# Reshaping a minibinder against DciA

The target is the Dna[CI] antecedent (DciA family) protein of Candidatus Erwinia haradaeae.

Partial target sequence: MRDHQPQLAQSFLEKAQKKSILQYIYQRITILNEVRLLSYKVIPESLHPWYNIANIHQNTLILNAANANYLMCLHYEKSNLLKTLQEKLLPSLKFIHIRIDPTITTQAAKITQDHHDRFYIDSE

Starting minibinder: PSEEEILLAIEDNLYDQINELDVISDPYYDRIFELMAEIKSGKGKNKKELQKEIKELKKKIAVIEKIQKVLQEKIDVVKEEIAKVRNQ

Predicted complex (target, then binder):
């Protein structure tokens, strides 16, 4: 009977590659969730419904904000968030980029009013 | 290099461009926050002059953000192409 060792080794390598891809995906989901949870400790509670973690690409964290007003509010928190994430979770993080994603579901305007007390933003 | 490696390099370059634009716009945000604090304190220049400067800074930010939006759209396309290559 012919020796199947070369074919068996190739099958093993393909299975190991697929397992490595699945492990990578799980690690990314886990880290994005950990970033989200840690961000809640830095970013004021009134902003929590109005942003989400879009992605991490190498040394850049990407945030989605619901509109320009929330994007401005998140920019105010950006330095503290970066410092906290560098210290506790992502020591290589260098950039936080904030973009608008209008698909974020809006709630009643009361959350926007509560944030207004933090600092005045003239939307004009 | 593989097709996947080329696409990943393109994606990295697009994020680098977004980050370079953030380096340009970050001082505009810092200046806006400084002006807002000055208005709240009631010291310094008259309120309308400070609000005018904020409006001009917001215009500069808007130009940069429009460019970054185009870059992000290109990233989304590249990500879709990477997914296609991985499914071959």
């Amino acid at each position: 009977m012919r020796d199947h060792q070369p074919q068996l080794a190739q099958s093993f390598l393909e299975k190991a590659q697929k397992k490595s891809i699945l492990q990578y995906i799980y690690q990314r989901i886990t880290i994005l969730n950990e970033v989200r949870l840690l961000s809640y400790k830095v970013i004021p509670e009134s902003l929590h419904p109005w942003y989400n973690i879009a992605n991490i690409h190498q040394n850049t964290l990407i945030l989605n904000a619901a509109n320009a007003n929330y994007l401005m509010c998140l920019h105010y928190e950006k330095s503290n968030l970066l410092k906290t994430l560098q210290e506790k979770l992502l020591p290589s993080l260098k950039f936080i980029h904030i973009r608008i994603d209008p698909t974020i579901t809006t709630q009643a305007a009361k959350i926007t009013q509560d944030h207004h007390d933090r600092f005045y933003i003239d939307s004009e | 290099p593989s097709e996947e490696e080329i696409l990943l390099a393109i994606e990295d370059n697009l994020y680098d461009q977004i980050n370079e634009l953030d380096v340009i716009s970050d001082p505009y945000y810092d200046r806006i926050f400084e002006l807002m604090a000055e208005i709240k304190s009631g010291k310094g220049k008259n309120k309308k002059e400070l609000q005018k400067e904020i409006k001009e800074l917001k215009k500069k930010i808007a130009v940069i953000e429009k460019i970054q939006k185009v870059l992000q759209e290109k990233i989304d396309v590249v990500k879709e192409e990477i997914a296609k290559v991985r499914n071959q």

All structures and binding effects described here are predictions, not measurements.

## The target's strands and helical patch

The first candidate, E11Q+Q72L, is predicted to weaken binding. In the starting binder, Glu11 on the first helix rests against target His57, while Gln72 on the second hydrogen-bonds to target Arg99. Glutamine removes a charge, and leucine cannot make that bond. Either loss could matter, but the candidate has no reliably modelled placement. The start remains the working design.

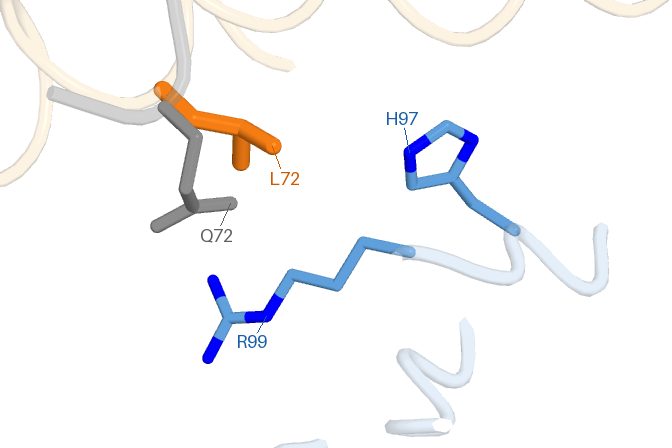
Q72L near target His97 and Arg99, with the old side chain gray, the new one orange and target residues blue. The close-ups each come from a single predicted structure, whose polar contacts are dashed; the text goes by what most predictions agree on, which may be fewer bonds.

With Y15W+V23A+Y29Q+Q68N, predicted affinity is far lower. Binder Tyr15 originally lies against target His57 and Ile62, Val23 grazes Phe95, and Gln68 meets His97, all on the target's strands. Binder Tyr29 covers a helical patch of target Leu71, Met72 and His75. Enlarging one side chain while shrinking the others may spoil the fit, though no dependable complex emerges to show how.

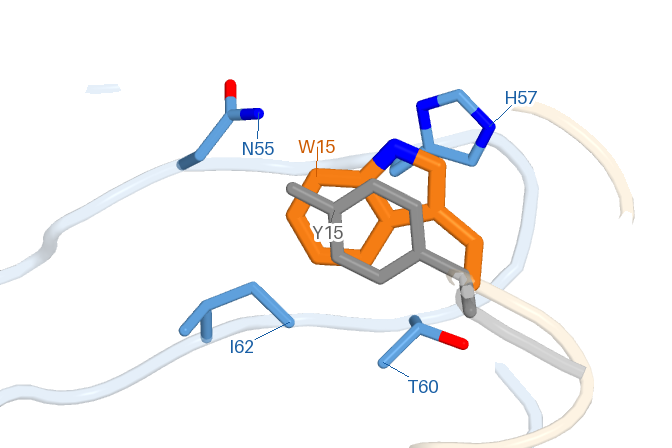
Y15W overlaid on the earlier design's pose, beside target Asn55, His57, Thr60 and Ile62.

D12E+N19F+Y29F+Q72L is a much poorer predicted binder. It alters Tyr29 along with several hydrogen-bonding residues: binder Asp12 bonds to target His57 and Gln58, Asn19 to target Thr60, and Gln72 to target Arg99. Disturbing these polar links is a plausible cause, but the candidate's position is uncertain and no substitution can be singled out.

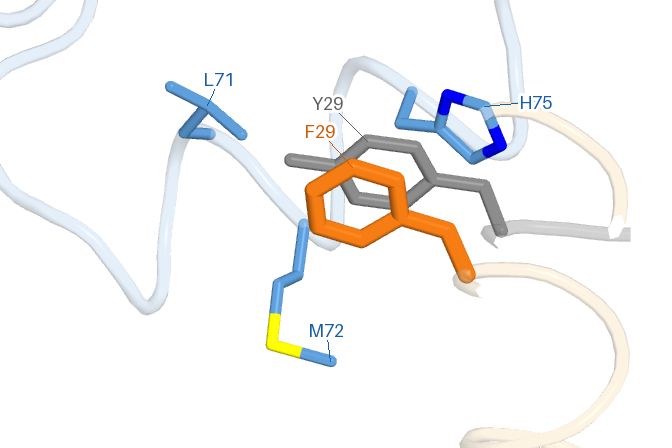
Y29F beside target Leu71, Met72 and His75.

Y29F+S41A is predicted to strengthen binding. Binder Phe29 covers target Leu71, Met72 and His75 just as tyrosine does, and binder position 41 makes no lasting contact before or after. Shedding a hydroxyl may suit this largely nonpolar patch, while alanine may steady the helix. Their contributions cannot be separated, and both enter the working design.

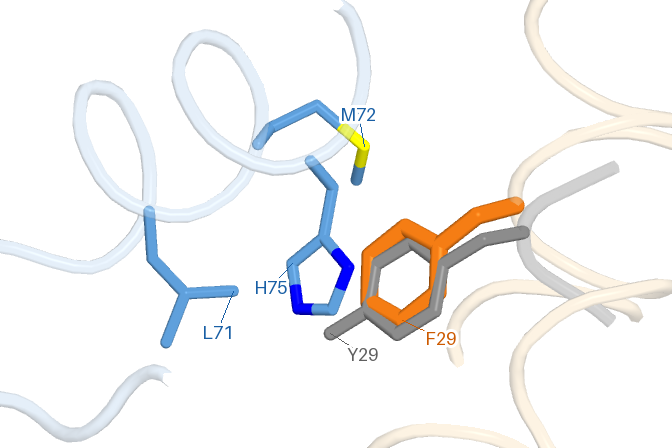
Y29F with the target's helical residues Leu71, Met72 and His75.

N87A leaves predicted affinity about the same. Neither asparagine nor alanine engages the target from this end of the binder's second helix, and Asn87 stays.

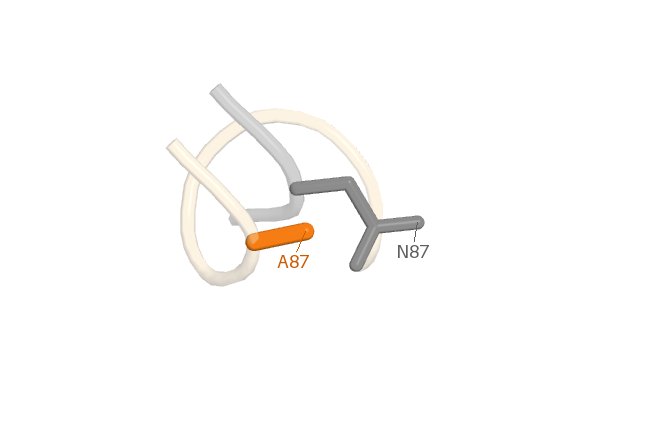
N87A, with no target residue near enough to draw.

## Around target Met72, Phe95 and His97

For F33Y+K47P, the modelled interaction gets much weaker. Binder Phe33 nestles against target Met72, His75 and Tyr76. Tyrosine adds hydrogen bonds to His75 and to the backbone of Met72 and Tyr76, and binder Asp26 gains one to His75. Binder position 47 has no steady contact either way, but proline can disrupt a helix, so this pair alone leaves the cause open.

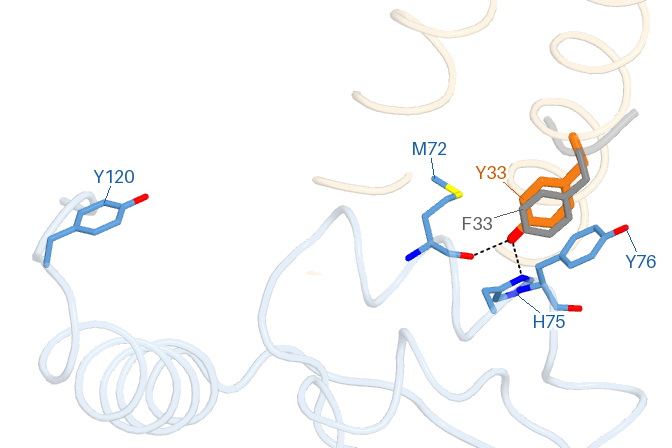
F33Y among target Met72, His75, Tyr76 and Tyr120.

Y15M+N19L+F33K+M36Q is expected to hurt binding greatly. The binder gives up the rings of Tyr15 and Phe33 and the Asn19 bond to target Thr60, while Met36, which leans on target Tyr120, turns polar. Lysine would also bring a charge to the helical patch. Without a trustworthy complex, any of these could be responsible.

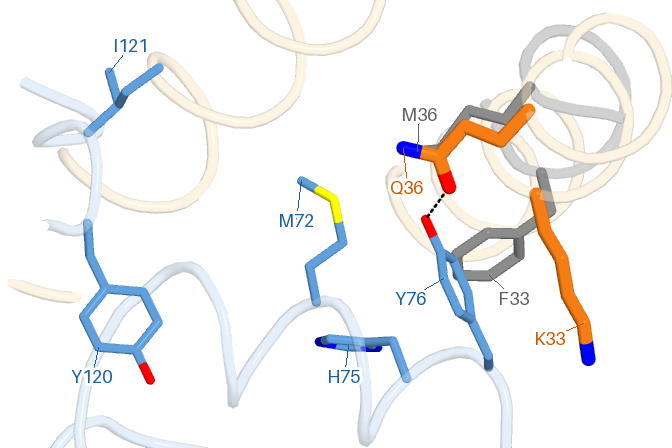
F33K+M36Q near target Met72, His75, Tyr76, Tyr120 and Ile121.

V23L makes little difference to predicted binding. Binder Val23 only brushes target Phe95, whereas the longer leucine settles against it. Added nonpolar contact does not always bring a benefit, and the working design keeps valine.

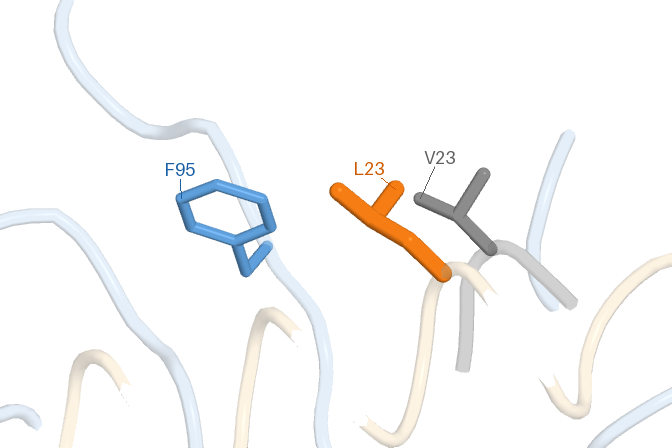
V23L next to target Phe95.

With Q51L, the modelled interaction is essentially unchanged. Neither side chain holds a target contact from this site on the binder's second helix, and the substitution is dropped.

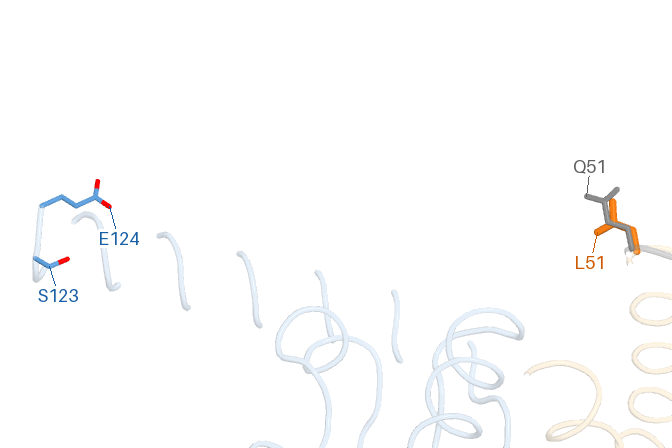
Q51L with target Ser123 and Glu124.

F29N+F33L is predicted to weaken binding sharply. It removes both binder rings from the patch around target Met72 and His75, and the candidate cannot be placed with confidence. Small, polar asparagine and branched leucine probably fail to replace those broad, flat surfaces, although their separate costs are unknown.

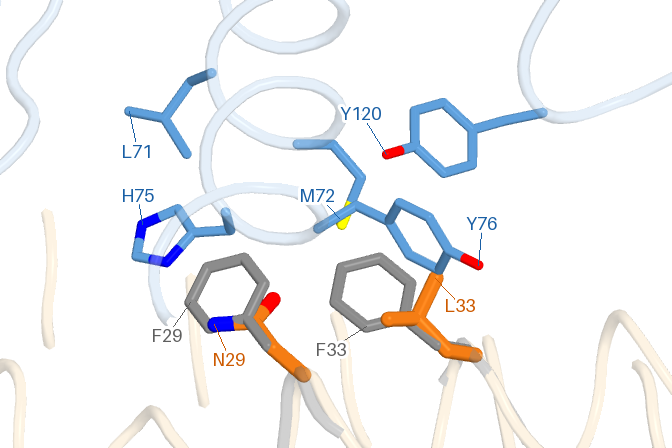
F29N+F33L overlaid on the earlier design's pose, with target Leu71, Met72, His75, Tyr76 and Tyr120.

F33Y alone gives far lower predicted affinity. Binder Tyr33 keeps the contacts with target Met72, His75 and Tyr76 and again bonds to the target backbone. Binder Asp26 gains its bond to target His75, while binder Gln68 loses touch with target His97. The hydroxyl is therefore costly even without K47P. Perhaps burying it costs more than the new bonds repay, or it nudges the binder out of position.

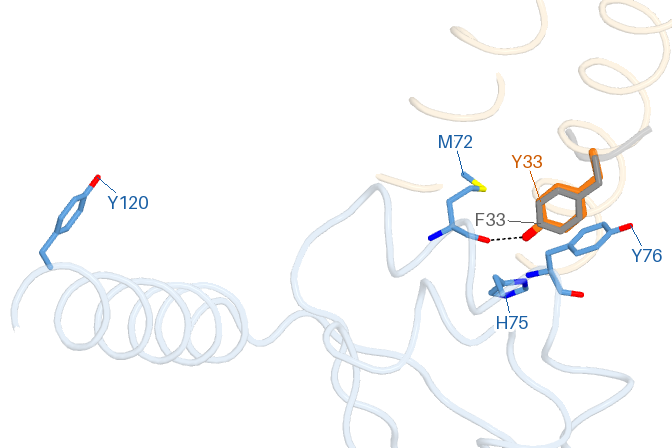
F33Y beside target Met72, His75, Tyr76 and Tyr120.

I18Y+K40H+K47H+Q68H is a far poorer predicted binder. In the working design, Ile18 and Gln68 both touch target His97, while neither lysine has a stable contact. Two new rings might crowd His97, but the candidate's arrangement is too uncertain to confirm this.

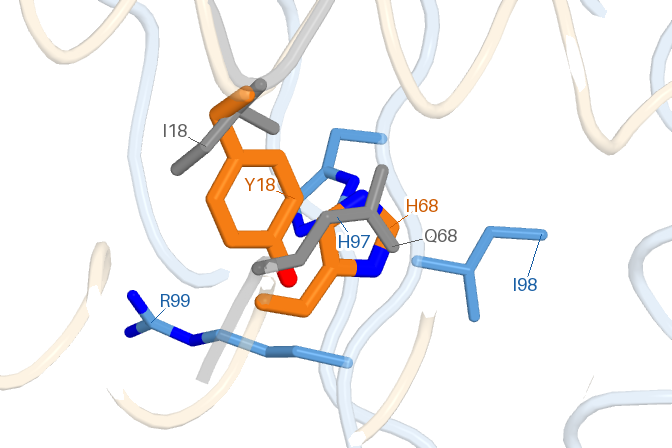
I18Y+Q68H overlaid on the earlier design's pose, near target His97, Ile98 and Arg99.

## The binder's second helix

K79E is expected to help binding. Binder Lys79 only skims target Asn55, and so does glutamate, so the contacts do not explain the gain. Reversing the charge may improve longer-range electrostatics. Glu79 joins the working design.

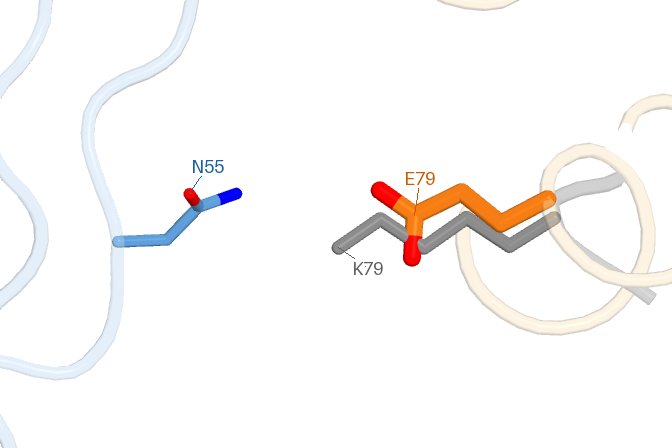
K79E beside target Asn55.

Predicted affinity holds roughly level with K69A. Binder position 69 has no persistent target contact with either side chain, and removing a positive charge here brings no evident benefit. Lys69 is retained.

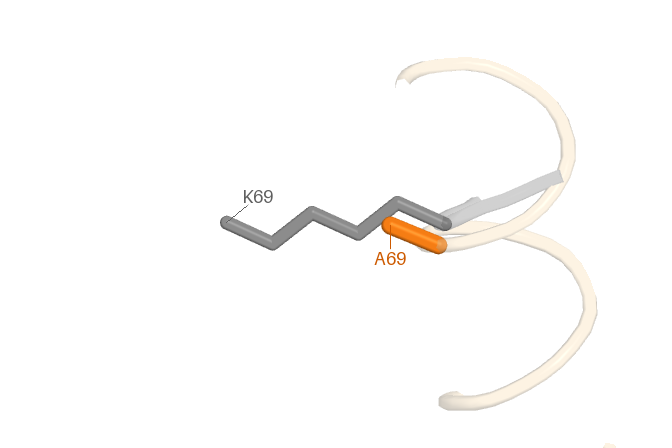
K69A, with no target residue within drawing range.

With D30A+L71I+Q72D+E81L, the modelled interaction gets stronger. Binder Gln72 bonds to target Arg99, whereas Asp72 bonds to target His97 and lies against Arg99. Binder Asp76 now forms a salt bridge with that arginine, Glu79 hydrogen-bonds to target Asn55, and Tyr15 reaches target Thr60. Binder positions 30, 71 and 81 have no steady contact before or after. The rearranged polar network may explain the gain, but no substitution is tested alone, and all four enter the working design.

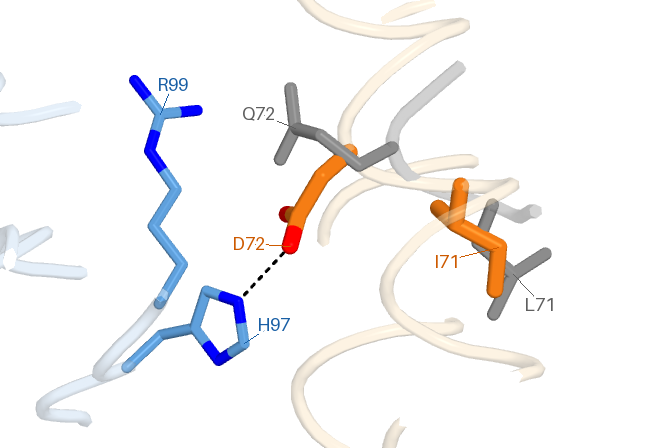
L71I+Q72D near target His97 and Arg99.

N19Y+V23M+D72N+R86D is predicted to weaken binding greatly. The binder sits differently on the target. Its residue 19 leaves target Thr60 and Phe95 and merely grazes Arg99, while its residue 72 trades target His97 and Arg99 for a faint touch on Gln58. Binder positions 23 and 86 lose their glancing contacts with target Phe95 and Tyr24, respectively. The lost hydrogen bonds may have helped set the orientation, and none of these substitutions is kept.

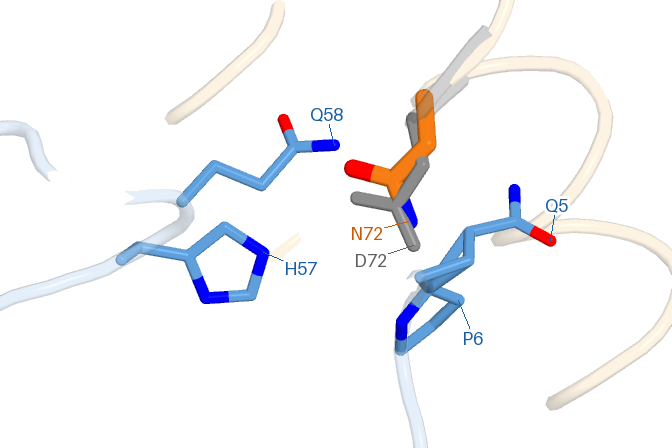
D72N with the old binder overlaid on the new pose, near target Gln5, Pro6, His57 and Gln58.

## The whole interface

The best design carries Y29F+D30A+S41A+L71I+Q72D+K79E+E81L, and its predicted affinity is far higher than the start's, with a confidently modelled interface.

Final sequence: PSEEEILLAIEDNLYDQINELDVISDPYFARIFELMAEIKAGKGKNKKELQKEIKELKKKIAVIEKIQKVIDEKIDVVEELIAKVRNQ

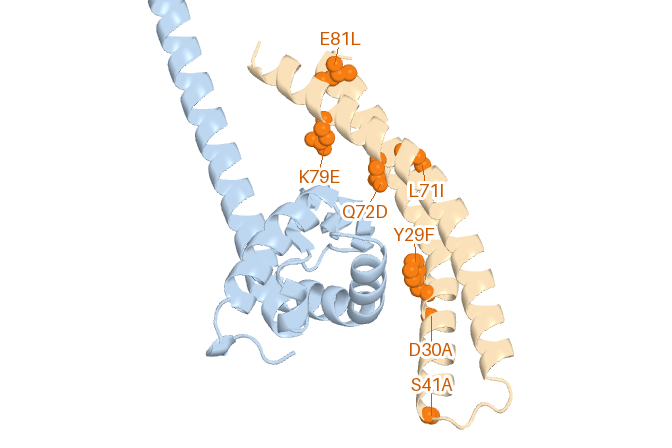
The final complex, with the target pale blue, the binder pale orange and side chains that differ from the start as orange spheres.

The predictions favor phenylalanines at binder positions 29 and 33, with nonpolar Ile32 alongside, over the patch formed by target Leu71, Met72, His75 and Tyr76. Nearby, acidic binder Asp26 pairs with target Lys78.

Along the target's strands, the favored design mixes packing with hydrogen bonds. Binder Glu11, Asp12 and aromatic Tyr15 meet target His57, and the small amide of Asn19 bonds to target Thr60. Binder Ile18, Asp22 and Gln68 surround target His97. On the second helix, acidic Asp72, Asp76 and Glu79 engage target His97, Arg99 and Asn55.

The clearest thing to avoid is tyrosine at binder position 33, despite its extra hydrogen bonds. The predictions also disfavor removing both rings from the helical patch. Replacing binder Tyr15, putting bulky or nonpolar residues at position 19, adding rings at 18 and 68, or using leucine at 72 also looks risky, though that evidence comes only from combined substitutions.